Side-chain replacements in a minibinder against a DinB-like protein

The target is a DinB-like domain-containing protein.

Target sequence: MDRERRAELIKRYREGPAAIEQAVAECSEADLDRSLEGWTPRQVVHHTADSEMTSAIRLRKLLAEERPVIPGYDEELFARRLHYGERPLQGSLTAIRGARESSASLLDQLSEEEWAREGTHAESGPYSVQTWLEIYAAHCHDHAEQIRRARRP

Starting binder sequence: SEEEEYERLMREGYRLKEALRRAVKKGGKGSKEETKAAKKALKIFFIRNPMIHVGLRKAFPDDPVMDMIKL

Here is the predicted structure of the unmutated complex.
């Protein structure tokens, strides 16, 4: 990936928390628990937070460890066991912002060698810092749109 | 070319997405295992091909099947 494309993805990564916050701000209290066919906005926010905290650790393992194994996780089980349907949002919104700000400052320091570092994703195989950025640059924006769709009649 | 490869991968992603839709529509006991397998296949495909995940969300912005995959 060239430097210009990477800079675009980093910018999109930094903009992610604001996208989630805006989508939530558009929700009435009743909207937070609406569902058409999937997760409610409340559940999406809590998933996003747990995914952001998980991704922050994945980045750190890719940079600090040699060829780490990056586990997957069961998102539906997390949604049930971690009470996504009941919890207030503020802690999760704070975690999204904090995880992203911390990780973004780390991304600013990386050499080309560090961008190429790899581990193994338990389900999909090779998983580099570059792959990580491609996934998570989109992640919050995708979930912001999911929040908007979930509250539609 | 890169454009031809992108289009080929987009078609493959679409097929996997539709396989998941079909598994969900079947219902019943056998449907749970088929749905689990289809979700896993599509998730792995998107982790390997993040640009296709982005492309499919743009092409099918209202498709609830896309929201079944968490990365």
């Amino acid at each position: 990936m060239d430097r210009e494309r990477r800079a675009e993805l980093i910018k999109r990564y930094r903009e992610g928390p604001a996208a989630i916050e805006q989508a939530v701000a558009e929700c009435s209290e009743a909207d937070l628990d609406r569902s058409l066919e999937g997760w409610t906005p409340r559940q999406v926010v809590h998933h996003t937070a747990d995914s952001e905290m998980t991704s922050a650790i994945r980045l750190r393992k890719l940079l600090a460890e040699e060829r780490p194994v990056i586990p997957g996780y069961d998102e539906e089980l997390f949604a049930r066991r971690l009470h996504y349907g009941e919890r207030p949002l503020q802690g999760s919104l704070t975690a999204i912002r904090g995880a992203r700000e911390s990780s973004a400052s780390l991304l600013d320091q990386l050499s080309e060698e560090e961008w190429a570092r790899e581990g193994t994703h338990a389900e999909s195989g090779p998983y580099s810092v570059q792959t990580w950025l491609e996934i998570y640059a989109a992640h919050c924006h995708d979930h912001a749109e999911q929040i908007r769709r979930a509250r539609r009649p | 070319s890169e454009e031809e490869e992108y289009e080929r991968l987009m078609r493959e992603g679409y097929r996997l997405k539709e396989a998941l839709r079909r598994a969900v529509k079947k219902g019943g006991k056998g449907s749970k295992e088929e749905t689990k397998a289809a979700k896993k296949a599509l998730k792995i495909f998107f982790i390997r091909n993040p640009m296709i995940h982005v492309g499919l969300r743009k092409a099918f912005p209202d498709d609830p099947v896309m929201d079944m995959i968490k990365l």

Nothing here was measured at the bench; the structures and the effects on binding are all computed predictions.

The Ile47→Tyr/Arg48→Tyr/Pro50→Asn/Arg57→Met mutant should bind the target far less avidly than the starting design, which remains the current lead. In the lead, Ile47 of the binder's second helix rests against target His121, Ser124 and Tyr127, while Arg48 hydrogen-bonds to the backbone of that serine. In the binder's third helix, Pro50 lies against target Glu134 and Ile135, and Arg57 forms a salt bridge with target Asp142. The variant cannot be placed reliably on the target, and with all these positions changed together, no one replacement can be blamed.

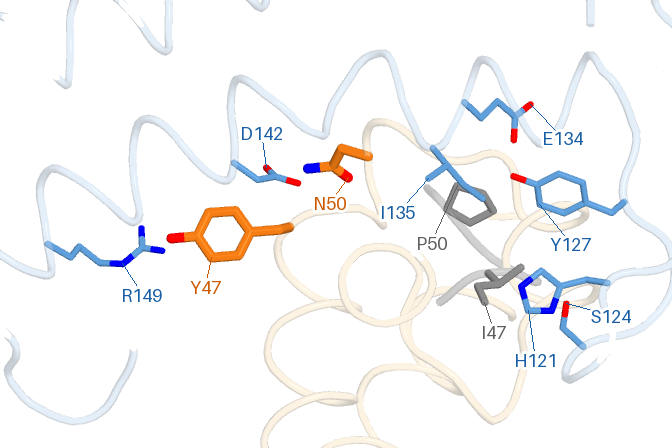
Ile47→Tyr and Pro50→Asn laid onto the earlier design's pose near target His121, Ser124, Tyr127, Glu134 and Ile135, with old side chains gray, new ones orange and target residues blue. Throughout, dashed lines are the polar contacts of just the one model drawn; the text follows the consensus of the predictions, so the two can differ.

The Pro50→Arg variant's predicted binding falls far below that of the current lead. This replacement alone leaves the binder without a convincing docked position. Arginine might look like a good partner for target Glu134, but it is long and flexible where proline is compact and rigid. I infer that the spot against target Glu134 and Ile135 needs proline's shape, or its restraint on the binder's backbone.

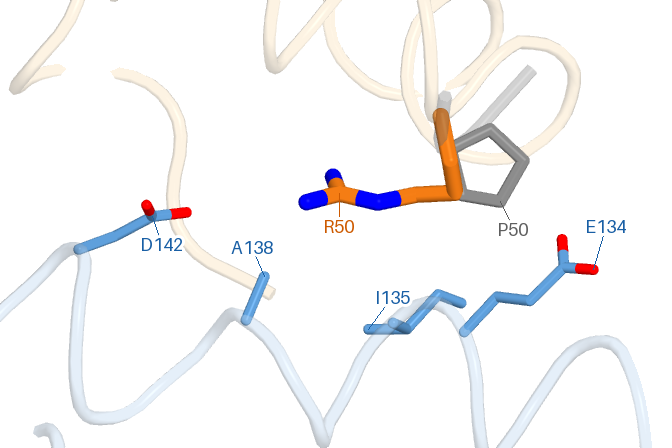
Pro50→Arg with target Glu134, Ile135, Ala138 and Asp142.

The complex with the Arg48→Ile/Pro61→Ile/Asp62→Ser/Lys70→Arg variant is predicted to be much less tight than with the current lead. Isoleucine cannot supply the side-chain hydrogen bond of binder Arg48, and serine lacks the charge that pairs Asp62 with target Arg152. The neighboring loop residue, Pro61, had bonded through its backbone to target Arg149, and Lys70 in the binder's tail had leaned on target Trp39, His47 and Glu75. No dependable arrangement emerges, so we cannot tell what the new side chains do.

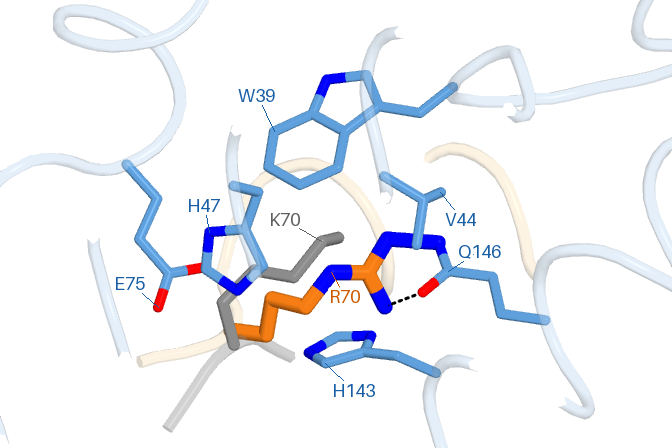
Lys70→Arg with target Trp39, His47, Glu75, His143 and Gln146.

The bottom line on Ile47→Thr is that predicted binding is essentially unaffected. Threonine keeps the branched shape of isoleucine in a smaller, more polar form. It still meets target Ser124 and Tyr127 but loses His121, while binder Lys43 gains a hydrogen bond to the backbone of target Tyr73. This fairly polar patch apparently does not need the full bulk of isoleucine. The lead is unchanged.

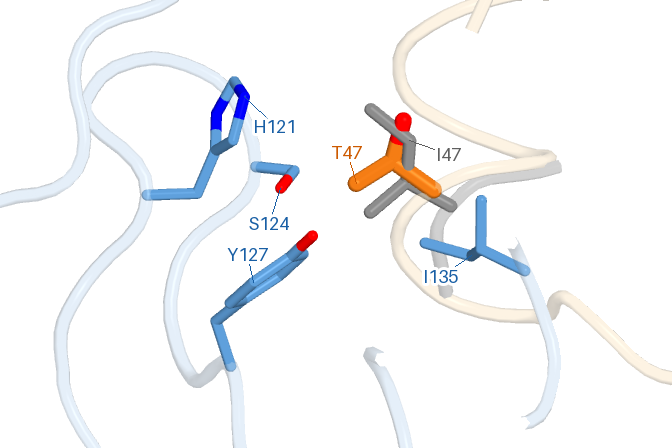
Ile47→Thr with target His121, Ser124, Tyr127 and Ile135.

With Lys43→His/Ile47→Val/Asp62→Phe/Leu71→Gly, the binder is expected to hold the target much less strongly than the current lead does. The replacements remove the charges behind the salt bridges from binder Lys43 to target Glu75 and Glu123, and from binder Asp62 to target Arg152. Glycine also strips away the terminal side chain that lay on target Ile135. The docking becomes uncertain. Since threonine is tolerated at binder position 47, the similarly sized valine seems the least likely cause.

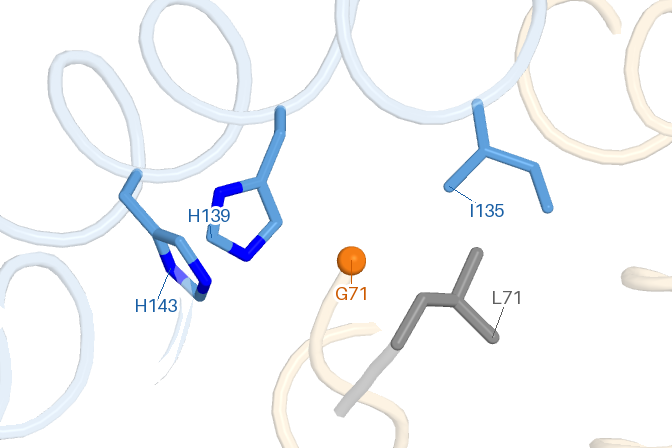
Leu71→Gly laid onto the earlier design's pose, with target Ile135, His139 and His143.

For binding to the target, Lys70→Met is predicted to be beneficial, and this variant becomes the current lead. Methionine keeps the contacts with target Trp39, His47 and Glu75 and extends them to His143 and Gln146. Elsewhere, binder Lys43 picks up its bond to the backbone of target Tyr73, and binder Leu71 slips off target Ile135. Despite the nearby glutamate, position 70 needs no positive charge. A long neutral side chain probably settles more comfortably among the target's tryptophan and histidine rings.

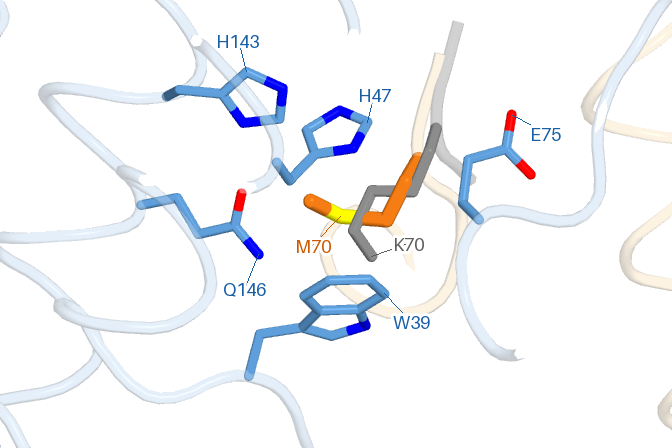
Lys70→Met with target Trp39, His47, Glu75, His143 and Gln146.

The Lys40→Val/Arg48→Tyr/His53→Gln/Met70→Ile mutant should bind far less avidly than the current lead. Binder Lys40 and His53 only graze target Glu123 and Asp142, respectively, so the more obvious risks are giving up Arg48 at target Ser124 and putting a shorter, branched residue in the methionine's site. That is a guess, because the variant has no trustworthy placement to inspect.

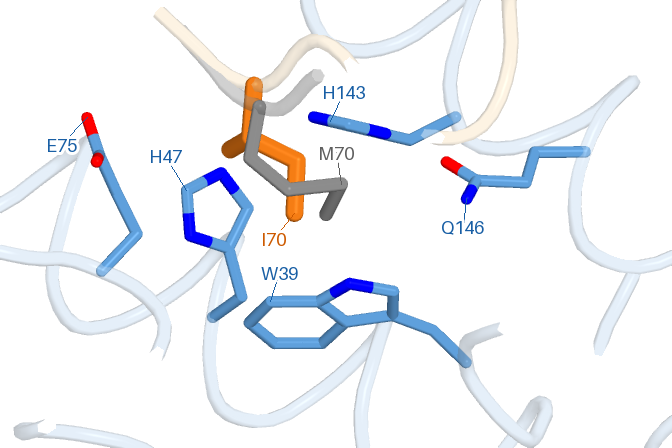
Met70→Ile laid onto the earlier design's pose, with target Trp39, His47, Glu75, His143 and Gln146.

In the prediction, the His53→Tyr variant's binding underperforms that of the current lead. Where the histidine in the binder's third helix only brushed target Asp142, tyrosine presses against it and forms a hydrogen bond. The contacts therefore do not explain the loss, a reminder that an added hydrogen bond is no guarantee of a better design.

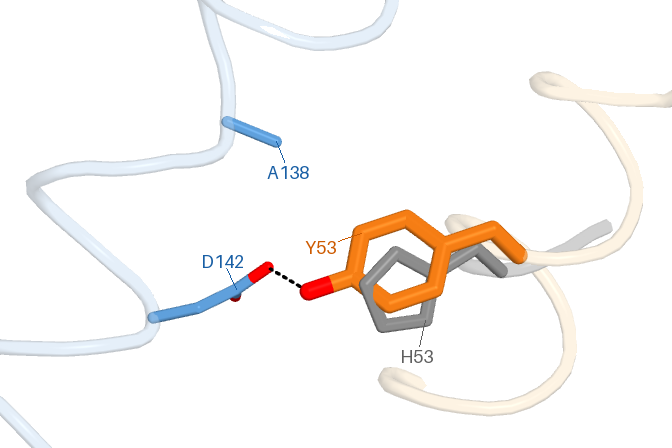
His53→Tyr with target Ala138 and Asp142.

The complex with the Arg21→Lys/Ile44→Arg/His53→Lys/Leu71→Phe variant is modelled as about as tight as with the current lead, which stays in place. Binder position 21 makes no lasting contact, and Arg44 lies on target Glu123 and Ser124 as isoleucine did. Binder Lys53 gains a salt bridge to target Asp142, although binder Arg57 stops packing against that residue. Phe71 rests on target Ile135 and His139, and its backbone bonds to target Ser51 and Tyr73, where leucine's bonded to His47, Ser51 and His139. Binder Lys43 loses its own bond to target Tyr73. Gains and losses may simply cancel.

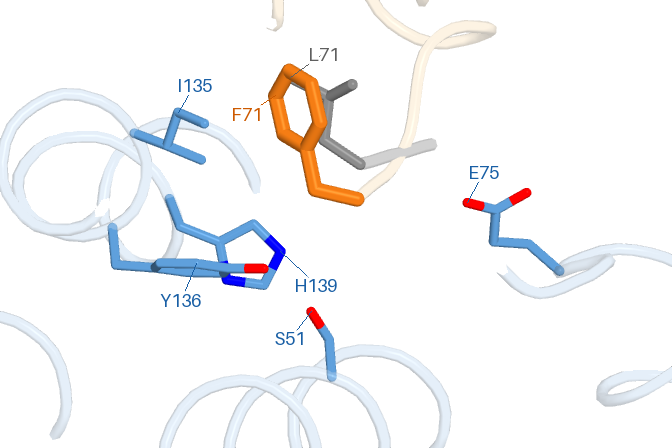
Leu71→Phe with target Ser51, Glu75, Ile135, Tyr136 and His139.

The upshot of Met51→Ala/Arg57→Lys/Asp67→Leu/Leu71→Phe is poorer predicted binding than the current lead's. Ala51 gives up a light touch on target Glu134, Lys57 preserves the salt bridge to target Asp142, and Phe71 sits as it did in the previous variant. Leu67, in the binder's fourth helix, spreads over target Glu145, Gln146 and Arg149 but cannot keep aspartate's salt bridge to that arginine. Binder Asp62 also parts from target Arg152, and binder Pro50 from target Ile135. New salt bridges from binder Lys36 and Lys40 to target Asp74 and Glu123 apparently do not compensate.

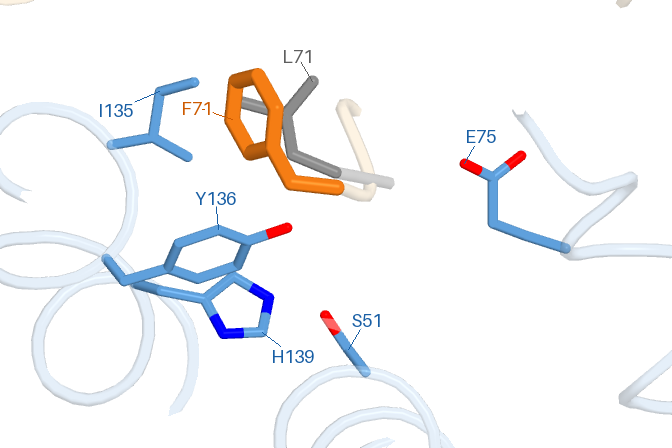
Leu71→Phe with target Ser51, Glu75, Ile135, Tyr136 and His139.

If the current lead is given Asp67→Asn, it is expected to bind much less strongly. The aspartate lies against target Gln146 and pairs with target Arg149. Asparagine has nearly the same shape but no charge, and with it the binder no longer finds a well-defined position. That is good reason to think the negative charge matters here.

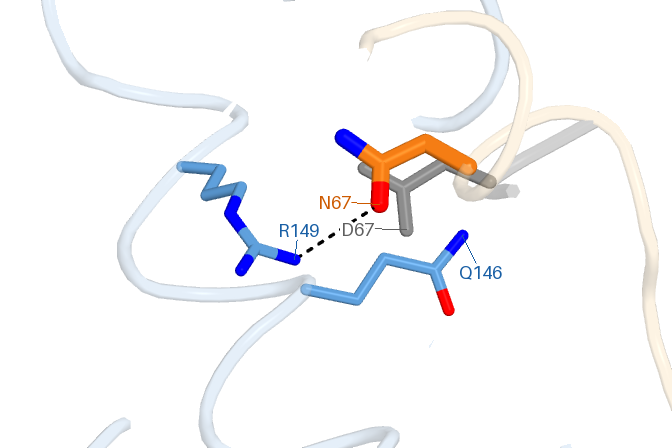
Asp67→Asn with target Gln146 and Arg149.

For predicted binding, Pro50→Val is highly detrimental relative to the current lead. Valine still contacts target Glu134 and Ile135. Farther away, binder Lys43 and Leu71 lose hydrogen bonds to target Tyr73 and Ser51, respectively, and Leu71 regains target Ile135. These shifts hardly account for so large a drop. With both arginine and valine faring badly, I suspect that proline's ring helps set the start of the binder's third helix.

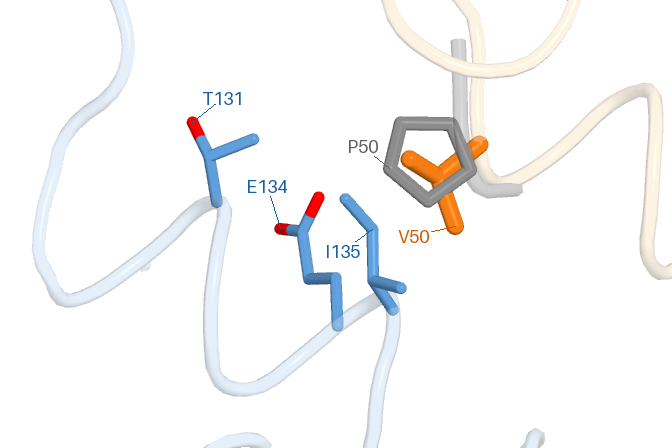
Pro50→Val with target Thr131, Glu134 and Ile135.

The Lys40→Arg/Lys43→His/Met70→Ala mutant should bind far less avidly than the current lead. Arg40 is as peripheral as the lysine was. His43, however, only skims target Glu123, having lost the salt bridges to target Glu75 and Glu123 and the bond to the backbone of target Tyr73. Ala70 retains only target Glu75, leaving the tryptophan and histidines behind. Either loss could plausibly be costly, and this variant does not separate them.

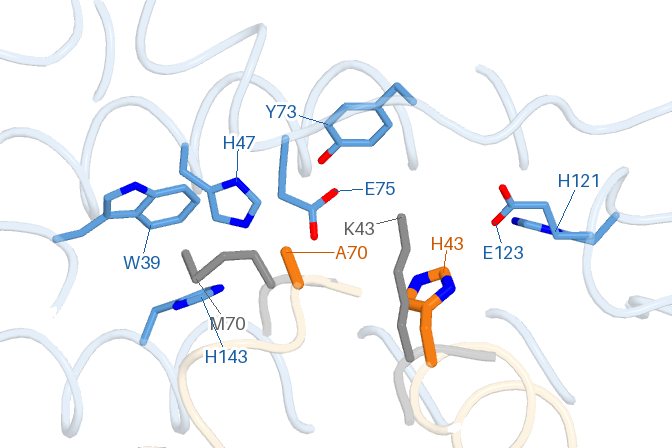
Met70→Ala and Lys43→His with target Trp39, His47, Tyr73, Glu75, Glu123 and His143.

The Asp67→His variant's computed binding falls short of the current lead's. Histidine makes broader contact, with target Leu36, Glu145, Gln146 and Arg149, and hydrogen-bonds to Arg149, while binder Asp62 takes up a salt bridge with that arginine. This may be why histidine does less harm than asparagine. Even so, the extra surface does not seem to repay the loss of charge at binder position 67.

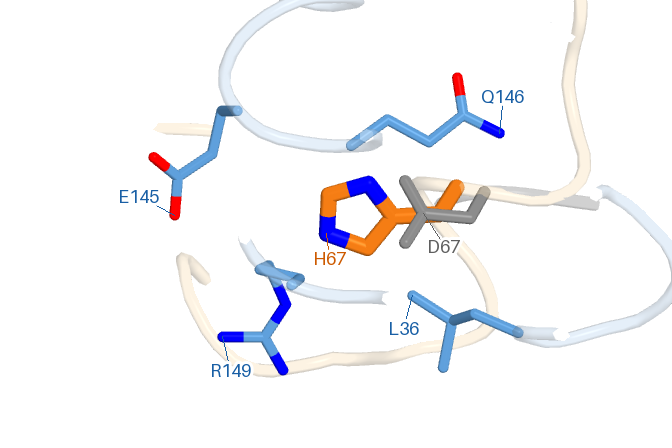
Asp67→His with target Leu36, Glu145, Gln146 and Arg149.

The complex with the Tyr6→Arg/Ile47→Thr/Asp62→Glu variant is predicted to be tighter than with the current lead, and all three replacements are carried forward. Position 6, in the binder's first helix, stays clear of the target. Thr47 contacts target His121 as well as Ser124 and Tyr127, and Glu62 maintains the salt bridge to target Arg152 with a longer reach. Binder Asp67 shifts from target Gln146 to Leu36 and Glu37, binder Met68 also meets target Glu37, and binder Leu71 loses its bond to target Ser51. Threonine alone made little difference earlier, so the gain may come from the other replacements or from the combination.

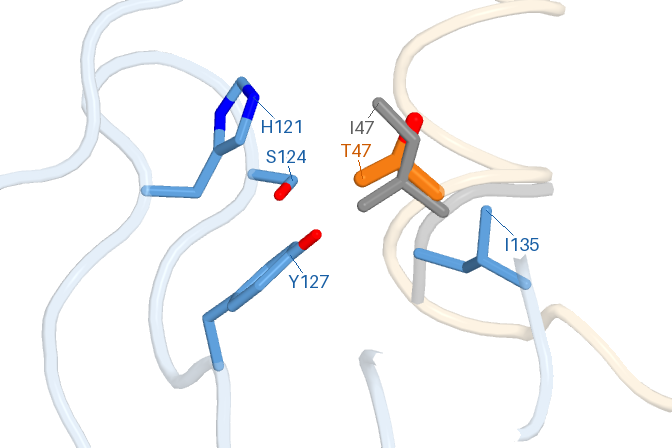
Ile47→Thr with target His121, Ser124, Tyr127 and Ile135.

The net result of Lys40→Tyr/Arg48→Phe/Met51→Leu/Asp67→Glu is much poorer predicted binding than the current lead's. In this lead, binder Lys40 has a salt bridge to target Glu123, Arg48 bonds to the backbone of target Ser124, and Met51 rests on target Glu134. Tyrosine cannot form that salt bridge, nor phenylalanine that hydrogen bond. Glu67 keeps the charge facing target Arg149, but the variant has no credible docked structure, so we cannot say whether glutamate alone would serve.

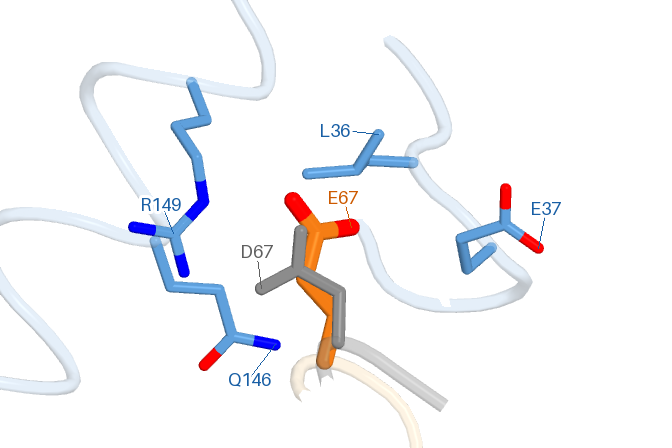
Asp67→Glu laid onto the earlier design's pose, with target Leu36, Glu37, Gln146 and Arg149.

With Lys32→Glu/Ile44→Val/Met70→Tyr/Leu71→Ile, the binder is expected to hold the target more strongly, and this variant takes over as the current lead. Glu32 has no persistent contact, and Val44 keeps its place on target Glu123 and Ser124. Tyr70 packs against target Trp39, His47, Glu75 and His143, as methionine did, and adds hydrogen bonds to target Gln146 and the backbone of Trp39. The backbone of Ile71 bonds to target His47, Ser51 and His139, trading His143 for Ser51, and binder Asp67 returns to target Gln146. Tyrosine's ring and hydroxyl suit this aromatic yet polar site and offer an attractive explanation, though that replacement is not tested alone.

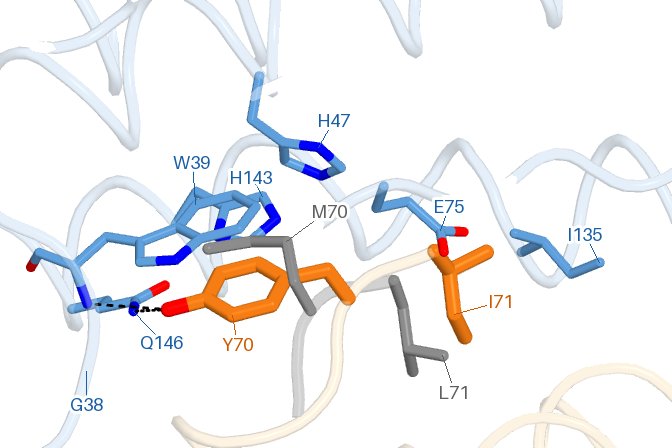
Met70→Tyr and Leu71→Ile with target Gly38, Trp39, His47, Glu75, Ile135, His143 and Gln146.

For binding, Glu62→Gln/Asp67→Tyr/Tyr70→Asn is predicted to be strongly detrimental against the current lead. Gln62 exchanges the salt bridge to target Arg152 for a hydrogen bond to target Arg149. Tyr67 covers target Glu145, Gln146 and Arg149 but has no charge to pair with the arginine. Asn70 keeps tyrosine's packing partners and loses its hydrogen bonds. Plenty of contact remains, which suggests that the lost charge pairs and hydrogen bonds matter more than the surface covered.

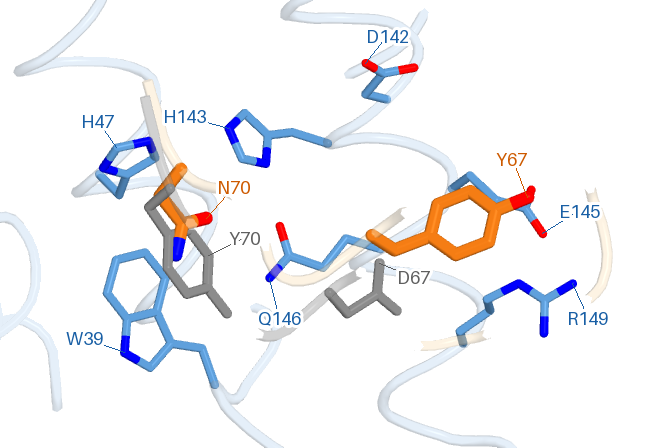
Tyr70→Asn and Asp67→Tyr with target Trp39, His47, His143, Glu145, Gln146 and Arg149.

The best design overall carries Tyr6→Arg/Lys32→Glu/Ile44→Val/Ile47→Thr/Asp62→Glu/Lys70→Tyr/Leu71→Ile relative to the start. It is predicted to bind far better than the starting design, with a confidently modelled interface.

Final binder sequence: SEEEERERLMREGYRLKEALRRAVKKGGKGSEEETKAAKKALKVFFTRNPMIHVGLRKAFPEDPVMDMIYI

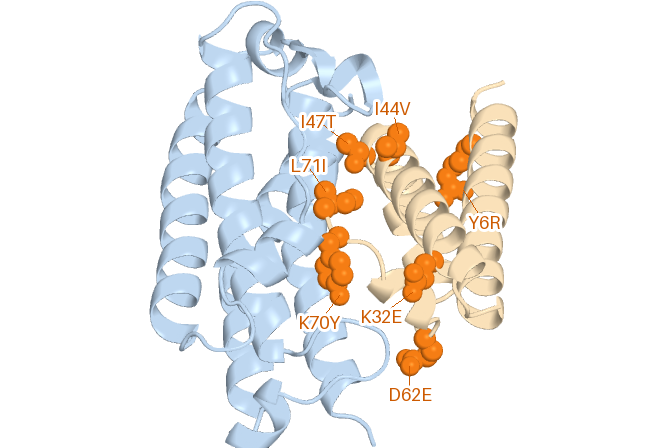
The whole final complex, with the target pale blue, the binder pale orange and the side chains that differ from the start as orange spheres.

The predictions favor a long neutral or aromatic side chain at binder position 70, among target Trp39, His47, His143 and Gln146. Methionine helps on its own, and the best design has a hydrogen-bonding tyrosine, followed by Ile71 with its backbone held by target His47, Ser51 and His139. They also favor matched charges, with binder Asp67 facing target Arg149, an acidic residue at 62 facing target Arg152, and basic residues at 43 and 57 facing target Glu75 and Asp142. Of these, only Asp67 is tested by single replacements.

Binder Pro50 is best kept against target Glu134 and Ile135. Arg48 is worth keeping beside target Ser124, since every variant lacking it docks uncertainly, although each has other changes too. Binder positions 44 and 47 are more forgiving, and small branched residues suffice there. What the predictions discourage is replacing the proline, neutralizing position 67, putting tyrosine at 53 and, less certainly, shortening the side chain at 70.